The target is a Surface-adhesin protein E-like domain-containing protein from Silvimonas.

Target sequence: MLPLLLATTLFSLDGTNQIDMDSVKRMGNVVTVRMATSGLKLDKDPRIANALSDLELDCTAHKARIVDSFYFDQGYKLVNKTPPHDSKLTPYTDDSVFALVEAKLCDVPALLPAPAPASTK

Starting antibody Fv, with VH and VL each numbered sequentially: VH: EVQLVESGGGLVQPGGSLRLSCAASGFTVGDDYMHWVRQAPGKGLEWVASISPLKGKISYADSVKGRFTISADTSKNTAYLQMNSLRAEDTAVYYCARGPLVNFFLGGAYGMDYWGQGTLVTVSS VL: DIQMTQSPSSLSASVGDRVTITCRASQSVRGALAWYQQKPGKAPKLLIYSADDLESGVPSRFSGSRSGTDFTLTISSLQPEDFATYYCQQDYRRPRTFGQGTKVEIK

In silico complex, binder last:
């Protein structure tokens, strides 16, 4: 259990990735959110089983990056931390976890004082 | 220096099998996407298969699904393409290529930055 | 599948010419588009990724741009080593389809 997620509403994107809905911040077309990943098995570092990542997604340009990542072993001991090496927003594939984040966070109505009922398509 | 070297091509009869190898150096095969792309004589490029370092992230072109199997052996730093039930239309130069994986779940659109020299597969009676 | 249609199929140009090659996707690929150069008997070489990002070591005379589903590769001043076949590839959705290629020949 990651301590940074104890006091929050988690939304499961898939079986291994959850986003912290209380961490969502919006600035124009850009959304930031914290994500927890479990069940990792990486050949490069077999100690890594879990990650906590801060994500940035441009909902209009459909580009994203990972701002920070913290990597943990199976017992949730921190084993690595990466500063953002790719500060550039990059297009992502349709089967990326970012596509799941987009589907959850980018179709929210514009920030207005009172939300209008959504038009049925 | 990143380098990819394909091997295992040759002449085979229809219905036969070949296994292609892609030996990598300058990076670890388990860290990036590995792709197979083929080019029939006088024709354009066709994506064939991809494997990622994440479990369950394997994909195939419809034209090869069920007949070809992509795999990787990180201890040998090598990717493979097992080709079964070969047909005349599988005749091509087969390239392996690397797709950088900057962040392990970003799935970014970074293209295929390094390619091998290719190995020719000829399927003929 | 997403079809990638390149135009023209071939062109003739002189050293120093500005060359423009287009690639149209049959549906949105967002910005997930790469350009490759291939010389006879050689493997393709990546020039541009993410529609407009120049690959390391590629000369600055190469550039890419996007307008919706239309993508353009531009060579601002053609050099003798630029006579080759150029391919676009969408990198958004499986299958990762290529355009049919554009051959750039000496005039």
């Amino acid at each position: 259990m990651l301590p940074l997620l104890l006091a929050t509403t988690l939304f499961s994107l898939d079986g291994t990735n959850q986003i912290d809905m209380d961490s969502v911040k919006r600035m124009g077309n850009v959304v930031t959110v914290r994500m927890a990943t479990s069940g990792l098995k990486l050949d490069k570092d077999p100690r890594i089983a879990n990650a906590l990542s801060d994500l940035e997604l441009d909902c209009t340009a459909h580009k994203a990056r990972i701002v920070d990542s913290f990597y943990f072993d199976q017992g949730y001991k921190l084993v690595n931390k990466t500063p953002p090496h790719d500060s550039k927003l990059t297009p992502y594939t349709d089967d990326s976890v970012f596509a799941l984040v987009e589907a959850k966070l980018c179709d929210v109505p514009a920030l207005l004082p009172a939300p209008a009922p959504a038009s049925t398509k | 220096e990143v380098q990819l070297v394909e091997s295992g091509g040759g002449l085979v009869q229809p219905g036969g099998s070949l296994r292609l190898s892609c030996a990598a150096s300058g990076f670890t095969v388990g860290d990036d996407y590995m792709h197979w792309v083929r080019q029939a004589p006088g024709k354009g490029l066709e994506w064939v298969a991809s494997i990622s370092p994440l479990k369950g992230k394997i994909s195939y072109a419809d034209s090869v699904k069920g007949r070809f199997t992509i795999s990787a052996d990180t201890s040998k730093n090598t990717a493979y393409l097992q080709m079964n039930s070969l047909r005349a239309e599988d005749t091509a130069v087969y390239y392996c290529a690397r797709g950088p994986l900057v962040n392990f779940f970003l799935g970014g659109a970074y293209g295929m930055d390094y390619w091998g020299q290719g190995t020719l597969v000829t399927v003929s009676s | 599948d997403i079809q990638m249609t390149q135009s023209p199929s071939s062109l003739s140009a002189s050293v120093g010419d500005r060359v423009t090659i287009t690639c149209r996707a049959s549906q949105s690929v967002r910005g997930a588009l790469a350009w490759y150069q291939q010389k006879p008997g050689k493997a393709p070489k990546l020039l541009i990724y993410s529609a407009d990002d120049l690959e390391s070591g590629v000369p600055s005379r190469f550039s890419g741009s996007r307008s919706g589903t239309d993508f353009t590769l531009t060579i601002s001043s053609l050099q003798p080593e630029d006579f080759a076949t150029y391919y676009c590839q969408q990198d958004y959705r499986r299958p990762r389809t290529f355009g049919q290629g554009t051959k750039v020949e000496i005039k």

All structures and binding effects described here are computed, and none was measured experimentally.

What happens with VH Asp31→Ser/Phe104→Tyr/Ala109→Val and VL Arg93→Lys?

Prediction: The variant ranks about level with the starting design, which remains the template. VH Ser31 and VL Lys93 give up salt bridges to target Lys44 and Asp94, respectively. In CDR-H3, Tyr104 keeps the packing on target Leu42 and Tyr71, while Val109 trades a backbone hydrogen bond to target Pro91 for contact with target Tyr92. The lost bonds may be minor or offset.

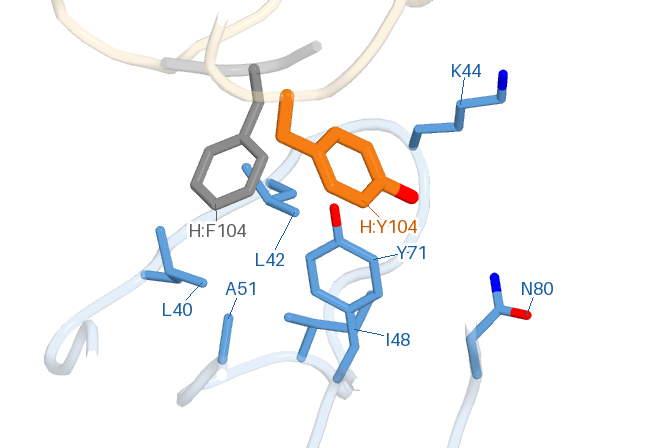
VH Phe104→Tyr (old side chain gray, new orange) beside target Leu40, Leu42 and Tyr71 (blue). Each close-up shows one of several predicted models, with close polar atoms joined by dashes; only those that persist from model to model count as bonds in the text.

How does VH Thr28→Pro/Phe105→Tyr fare?

Prediction: The pair is expected to help and becomes the template. In CDR-H1, Pro28 packs against target Asp43 and Lys44, where threonine had no stable contact, and VH Asp31 now hydrogen-bonds to their backbone. Proline may steady this loop. In CDR-H3, Tyr105 stays on target Met35 and adds a hydrogen bond to target Ser53, as its hydroxyl allows. Either substitution could account for the gain.

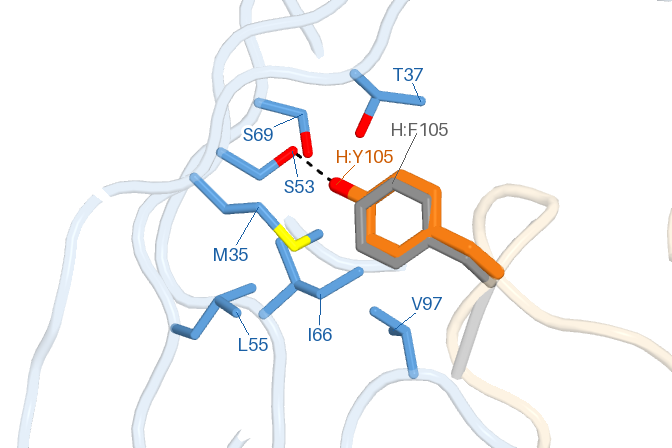
VH Phe105→Tyr with target Met35, Thr37 and Ser53.

What does VH Gly108→Ala/Ala109→Gly do in CDR-H3?

Prediction: Predicted affinity decreases. Gly109 retains the backbone hydrogen bond to target Pro91 but no longer packs against it, and Ala108 only grazes the target's loop from Thr90 to Thr93. Moving the methyl group may cost packing or change the shapes CDR-H3 can adopt.

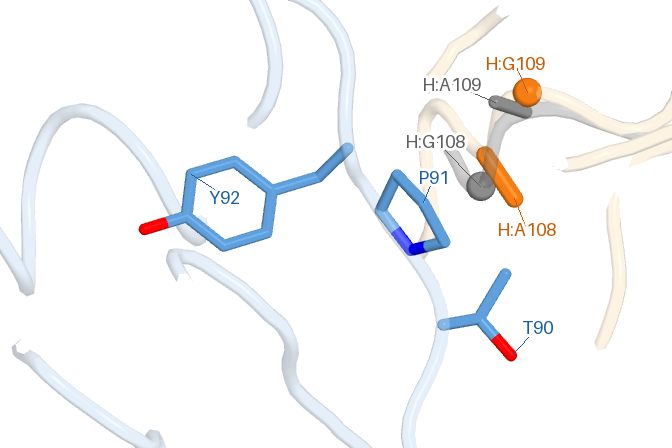
VH Gly108→Ala/Ala109→Gly near target Thr90, Pro91 and Tyr92.

And VH Val102→Asn/Ala109→Phe, in the same loop?

Prediction: This variant ranks lower than the template. Position 102 has no lasting target contact with either residue. Phe109 keeps the backbone bond to target Pro91 but loses alanine's packing there. VH Pro28 also loses target Asp43 and VH Leu106 loses target Phe98, suggesting that the substitutions disturb the wider fit.

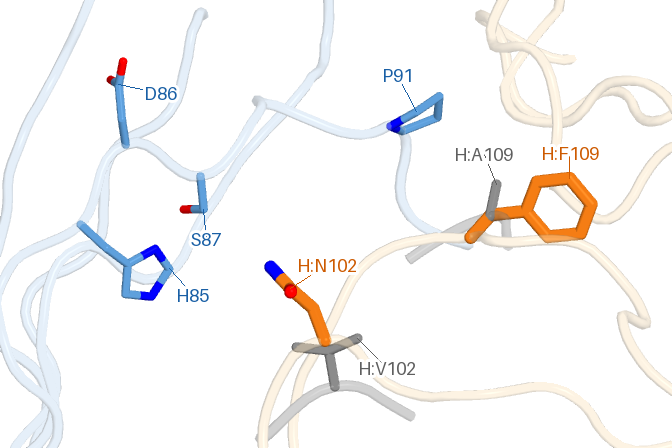
VH Val102→Asn/Ala109→Phe with target Asp86, Ser87 and Pro91.

What follows from VH Pro28→Thr/Lys55→Asn/Phe104→Pro with VL Val29→Ile?

Prediction: The combination is predicted to bind worse. VH Pro104 abandons the hydrophobic patch of target Leu40, Leu42 and Tyr71 that phenylalanine covered. VH Thr28 leaves target Asp43 and Lys44, and VH Asp31 loses its bonds to their backbone. VH Asn55 drops only glancing contacts, and VL position 29 stays out of contact, so the first two losses are the likelier causes.

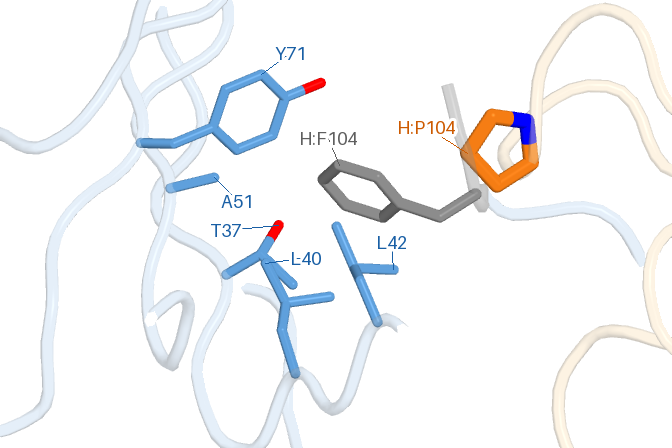
VH Phe104→Pro beside target Leu40, Leu42 and Tyr71.

How does VH Val102→Leu/Leu106→Ile compare with the template?

Prediction: Predicted affinity is essentially unchanged, and the template stays. Leu102 now reaches target Ile66, while Ile106 adds target Met35 and Val97 to leucine's contacts with Ile66 and Phe98. The extra hydrophobic contact brings no evident benefit.

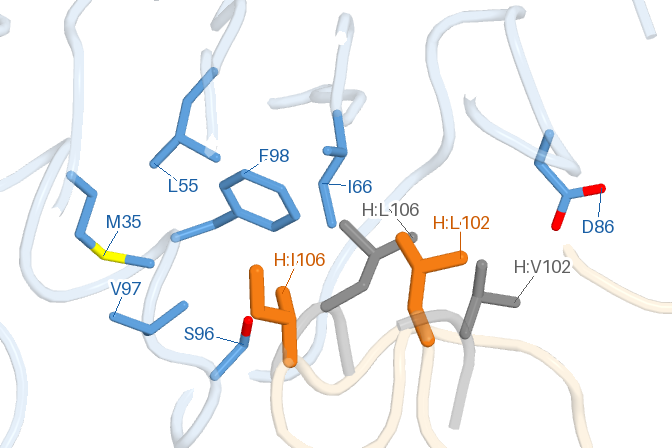
VH Val102→Leu/Leu106→Ile with target Met35, Ile66, Val97 and Phe98.

What about VH Asp31→Glu/Phe104→Ile/Tyr110→Trp with VL Tyr92→Trp?

Prediction: These substitutions are expected to hurt greatly. The antibody shifts on the target, and VH Glu31 and Pro28 both lose target Asp43 and Lys44. VH Ile104 merely brushes target Leu40, and VH Trp110 lacks tyrosine's hydrogen bond to target Asp86. In CDR-L3, Trp92 preserves the old contacts and adds target Tyr92, which points toward the VH changes as the problem.

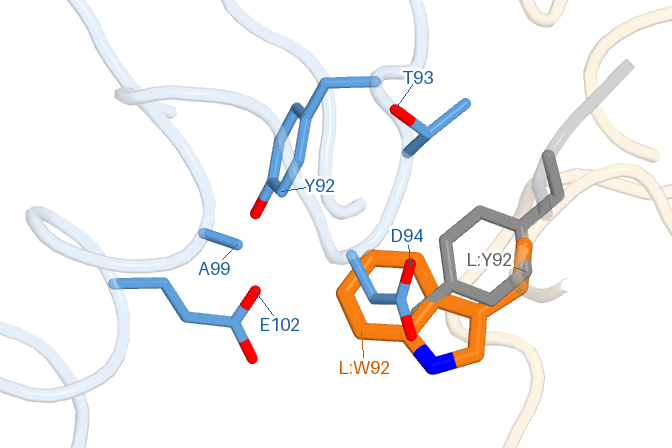
VL Tyr92→Trp with target Tyr92, Thr93 and Asp94.

What is the effect of VH Tyr105→Leu with VL Arg94→His?

Prediction: The variant ranks about the same and is not kept. VH Leu105 exchanges tyrosine's contacts with target Met35 and Ser53 for packing on Thr37 and Ile66. In CDR-L3, His94 loses the salt bridge to target Asp95. Neither that bridge nor the tyrosine's hydrogen bond appears essential here.

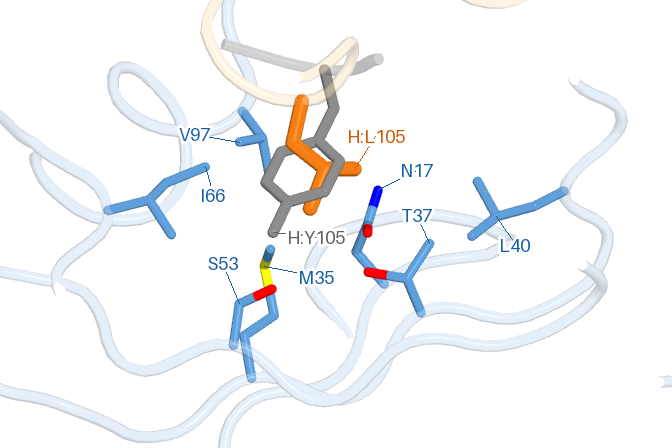
VH Tyr105→Leu with target Met35, Thr37, Ser53 and Ile66.

How does VL Ala32→Val/Asp91→Leu perform?

Prediction: The pair is predicted to stabilize the complex and is carried forward. In CDR-L1, the larger Val32 packs on target Pro91 and Tyr92, where alanine scarcely reached Pro91. In CDR-L3, Leu91 is as marginal to target Thr93 as aspartate was, though removing a charge may help indirectly. CDR-H3 also adjusts: Ala109 releases target Pro91, while Tyr105 gains a hydrogen bond to target Thr37 and packing on Phe98.

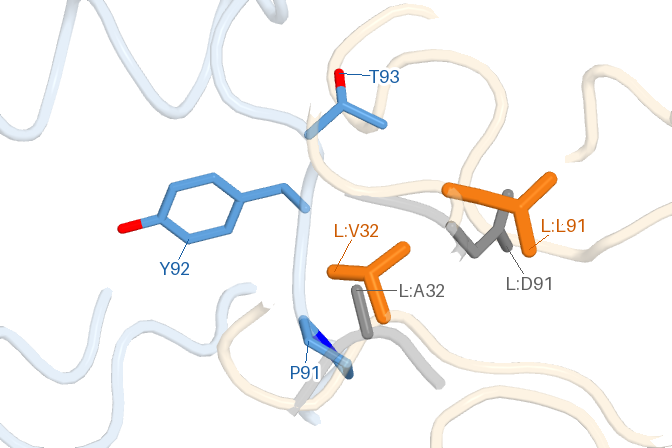
VL Ala32→Val/Asp91→Leu beside target Pro91, Tyr92 and Thr93.

What happens with VH Phe104→Tyr and VL Val32→Gln?

Prediction: The variant ranks far lower. No reliable binding arrangement emerges, so its contacts cannot be read. VH Tyr104 was tolerated in an earlier combination, which casts suspicion on VL Gln32: a longer, polar side chain may fit poorly against target Pro91 and Tyr92. The template has changed since then, however, so this is uncertain.

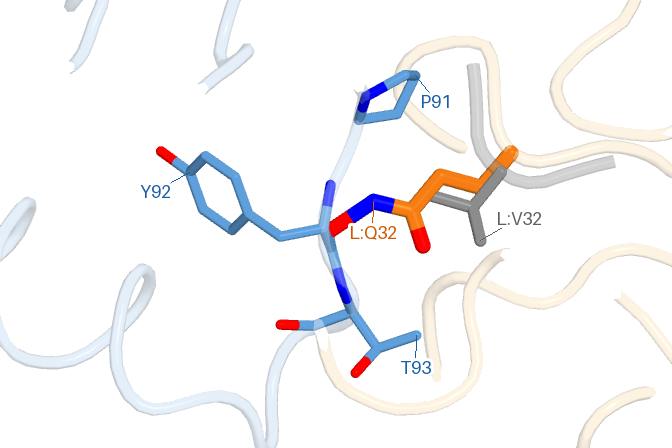
VL Val32→Gln with target Pro91, Tyr92 and Thr93.

What comes of VH Leu54→Asp/Tyr105→Met/Leu106→Met with VL Gly31→Val?

Prediction: Predicted affinity decreases sharply, and the antibody moves on the target. In CDR-H2, the charged Asp54 loses leucine's packing on target Leu42. VH Met105 retains some hydrophobic contact but loses hydrogen bonds to target Thr37 and the backbone of Val97 and Phe98. VH Met106 leaves target Thr90 and Tyr92 for Ala64, and VL Val31 meets target Lys63. No single cause can be separated out.

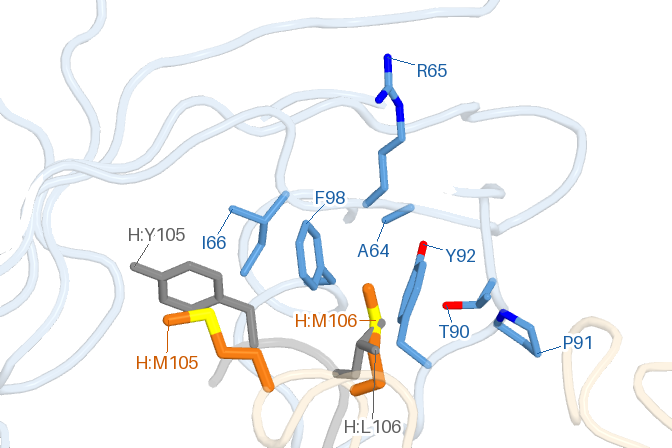
VH Tyr105→Met/Leu106→Met with target Ala64, Ile66, Tyr92 and Phe98.

How about VH Gly108→Pro with VL Pro95→Thr?

Prediction: The pair is predicted to destabilize the complex. VH Pro108 packs on target Thr93, which glycine only skimmed, and VL position 95 has no stable target contact either way. Elsewhere, VH Asp31 and VL Arg93 lose packing on target Asp43 and Asp94, respectively. These small changes explain little, but adding or removing proline could reshape either CDR3 loop.

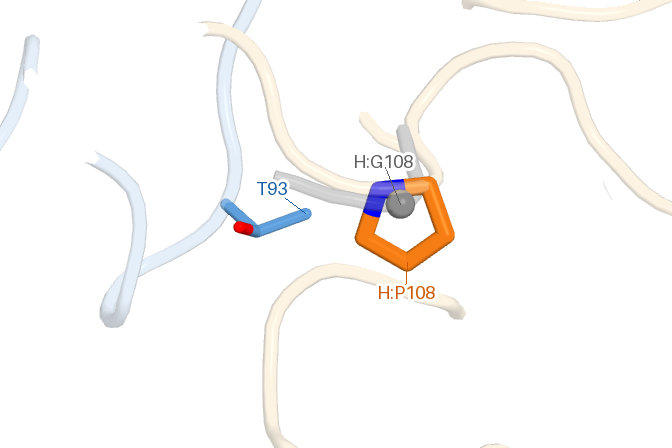
VH Gly108→Pro beside target Thr93.

What results from VH Leu106→Ala/Tyr110→His with VL Arg93→Ser/Arg96→Lys?

Prediction: This variant is predicted to bind better and becomes the template. VH Ala106 keeps the backbone hydrogen bond to target Thr93 and packing on Phe98, but sheds target Thr90 and Tyr92. VH His110 also leaves target Thr90. VL Ser93 replaces a salt bridge to target Asp94 with a hydrogen bond, and VL Lys96 remains peripheral. The contacts do not explain the gain, although smaller side chains may relieve crowding.

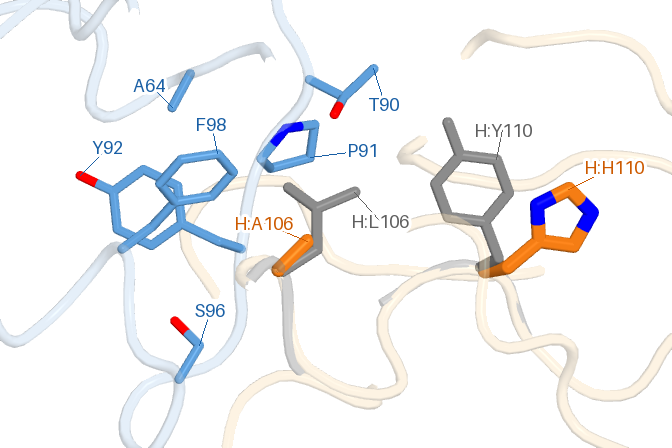
VH Leu106→Ala/Tyr110→His with target Thr90, Tyr92 and Phe98.

What do VH Asp31→Ala/Asn103→Gln and VL Leu91→Asn/Tyr92→Phe do?

Prediction: The variant ranks much lower, with the antibody displaced. VH Ala31 loses all of aspartate's contacts with target Leu42, Asp43 and Lys44, and VH Gln103 moves from target Ile66 to Leu40. VH Tyr105 loses target Met35 and Thr37, and VH Lys57 its salt bridge to target Asp95. The two VL positions keep their contacts, hinting at the VH substitutions, though an indirect effect of VL Asn91 is possible.

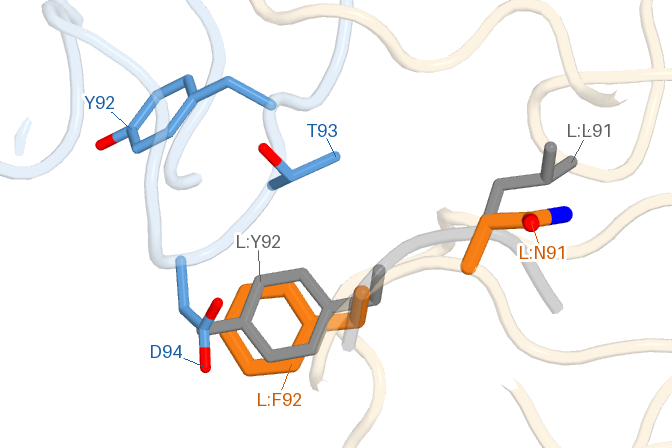
VL Leu91→Asn/Tyr92→Phe with target Tyr92, Thr93 and Asp94.

Which design ranks highest overall?

Prediction: It carries VH Thr28→Pro/Phe105→Tyr/Leu106→Ala/Tyr110→His and VL Ala32→Val/Asp91→Leu/Arg93→Ser/Arg96→Lys. It ranks far above the start, with a confidently modelled interface.

Final sequence: VH: EVQLVESGGGLVQPGGSLRLSCAASGFPVGDDYMHWVRQAPGKGLEWVASISPLKGKISYADSVKGRFTISADTSKNTAYLQMNSLRAEDTAVYYCARGPLVNFYAGGAHGMDYWGQGTLVTVSS VL: DIQMTQSPSSLSASVGDRVTITCRASQSVRGVLAWYQQKPGKAPKLLIYSADDLESGVPSRFSGSRSGTDFTLTISSLQPEDFATYYCQQLYSRPKTFGQGTKVEIK

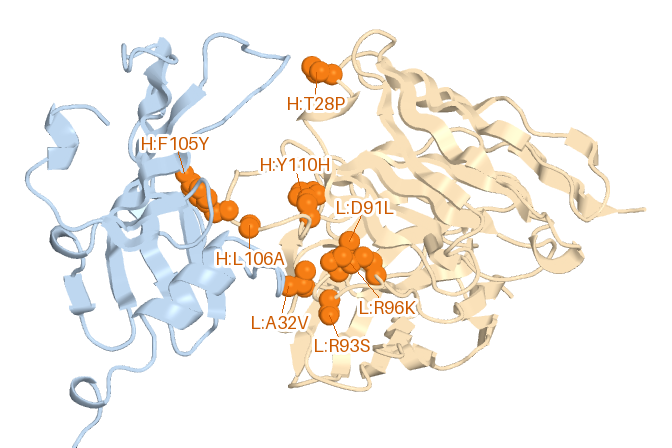
The final complex, with the target pale blue, the antibody pale orange and side chains that differ from the start as orange spheres.

What does this target want from a binder?

Prediction: The predictions favor hydrophobic packing from CDR-H3, with an aromatic ring at VH 104 over target Leu40, Leu42 and Tyr71, supported by VH Leu54. VH Tyr105 lies among target Met35, Leu55, Ile66, Val97 and Phe98 and hydrogen-bonds to Thr37 and Ser53, although leucine was tolerated earlier. Alanine suffices at VH 106.

Around this core, they favor VH Pro28 and Asp31 at target Asp43 and Lys44, a compact nonpolar VL Val32 on target Pro91 and Tyr92, and an aromatic VL 92 along target Thr93 and Asp94. Salt bridges join VH Lys57 and VL Arg94 to target Asp95, VL Arg30 to target Glu102, and VL Asp52 and Asp53 to target Lys88, but several bridges were lost without an evident penalty.

Because substitutions always came in groups, the cautions are inferences: avoid a nonaromatic VH 104, a charged VH 54, a long polar VL 32, replacing VH Gly108, and changes that pull CDR-H1 away from target Asp43 and Lys44.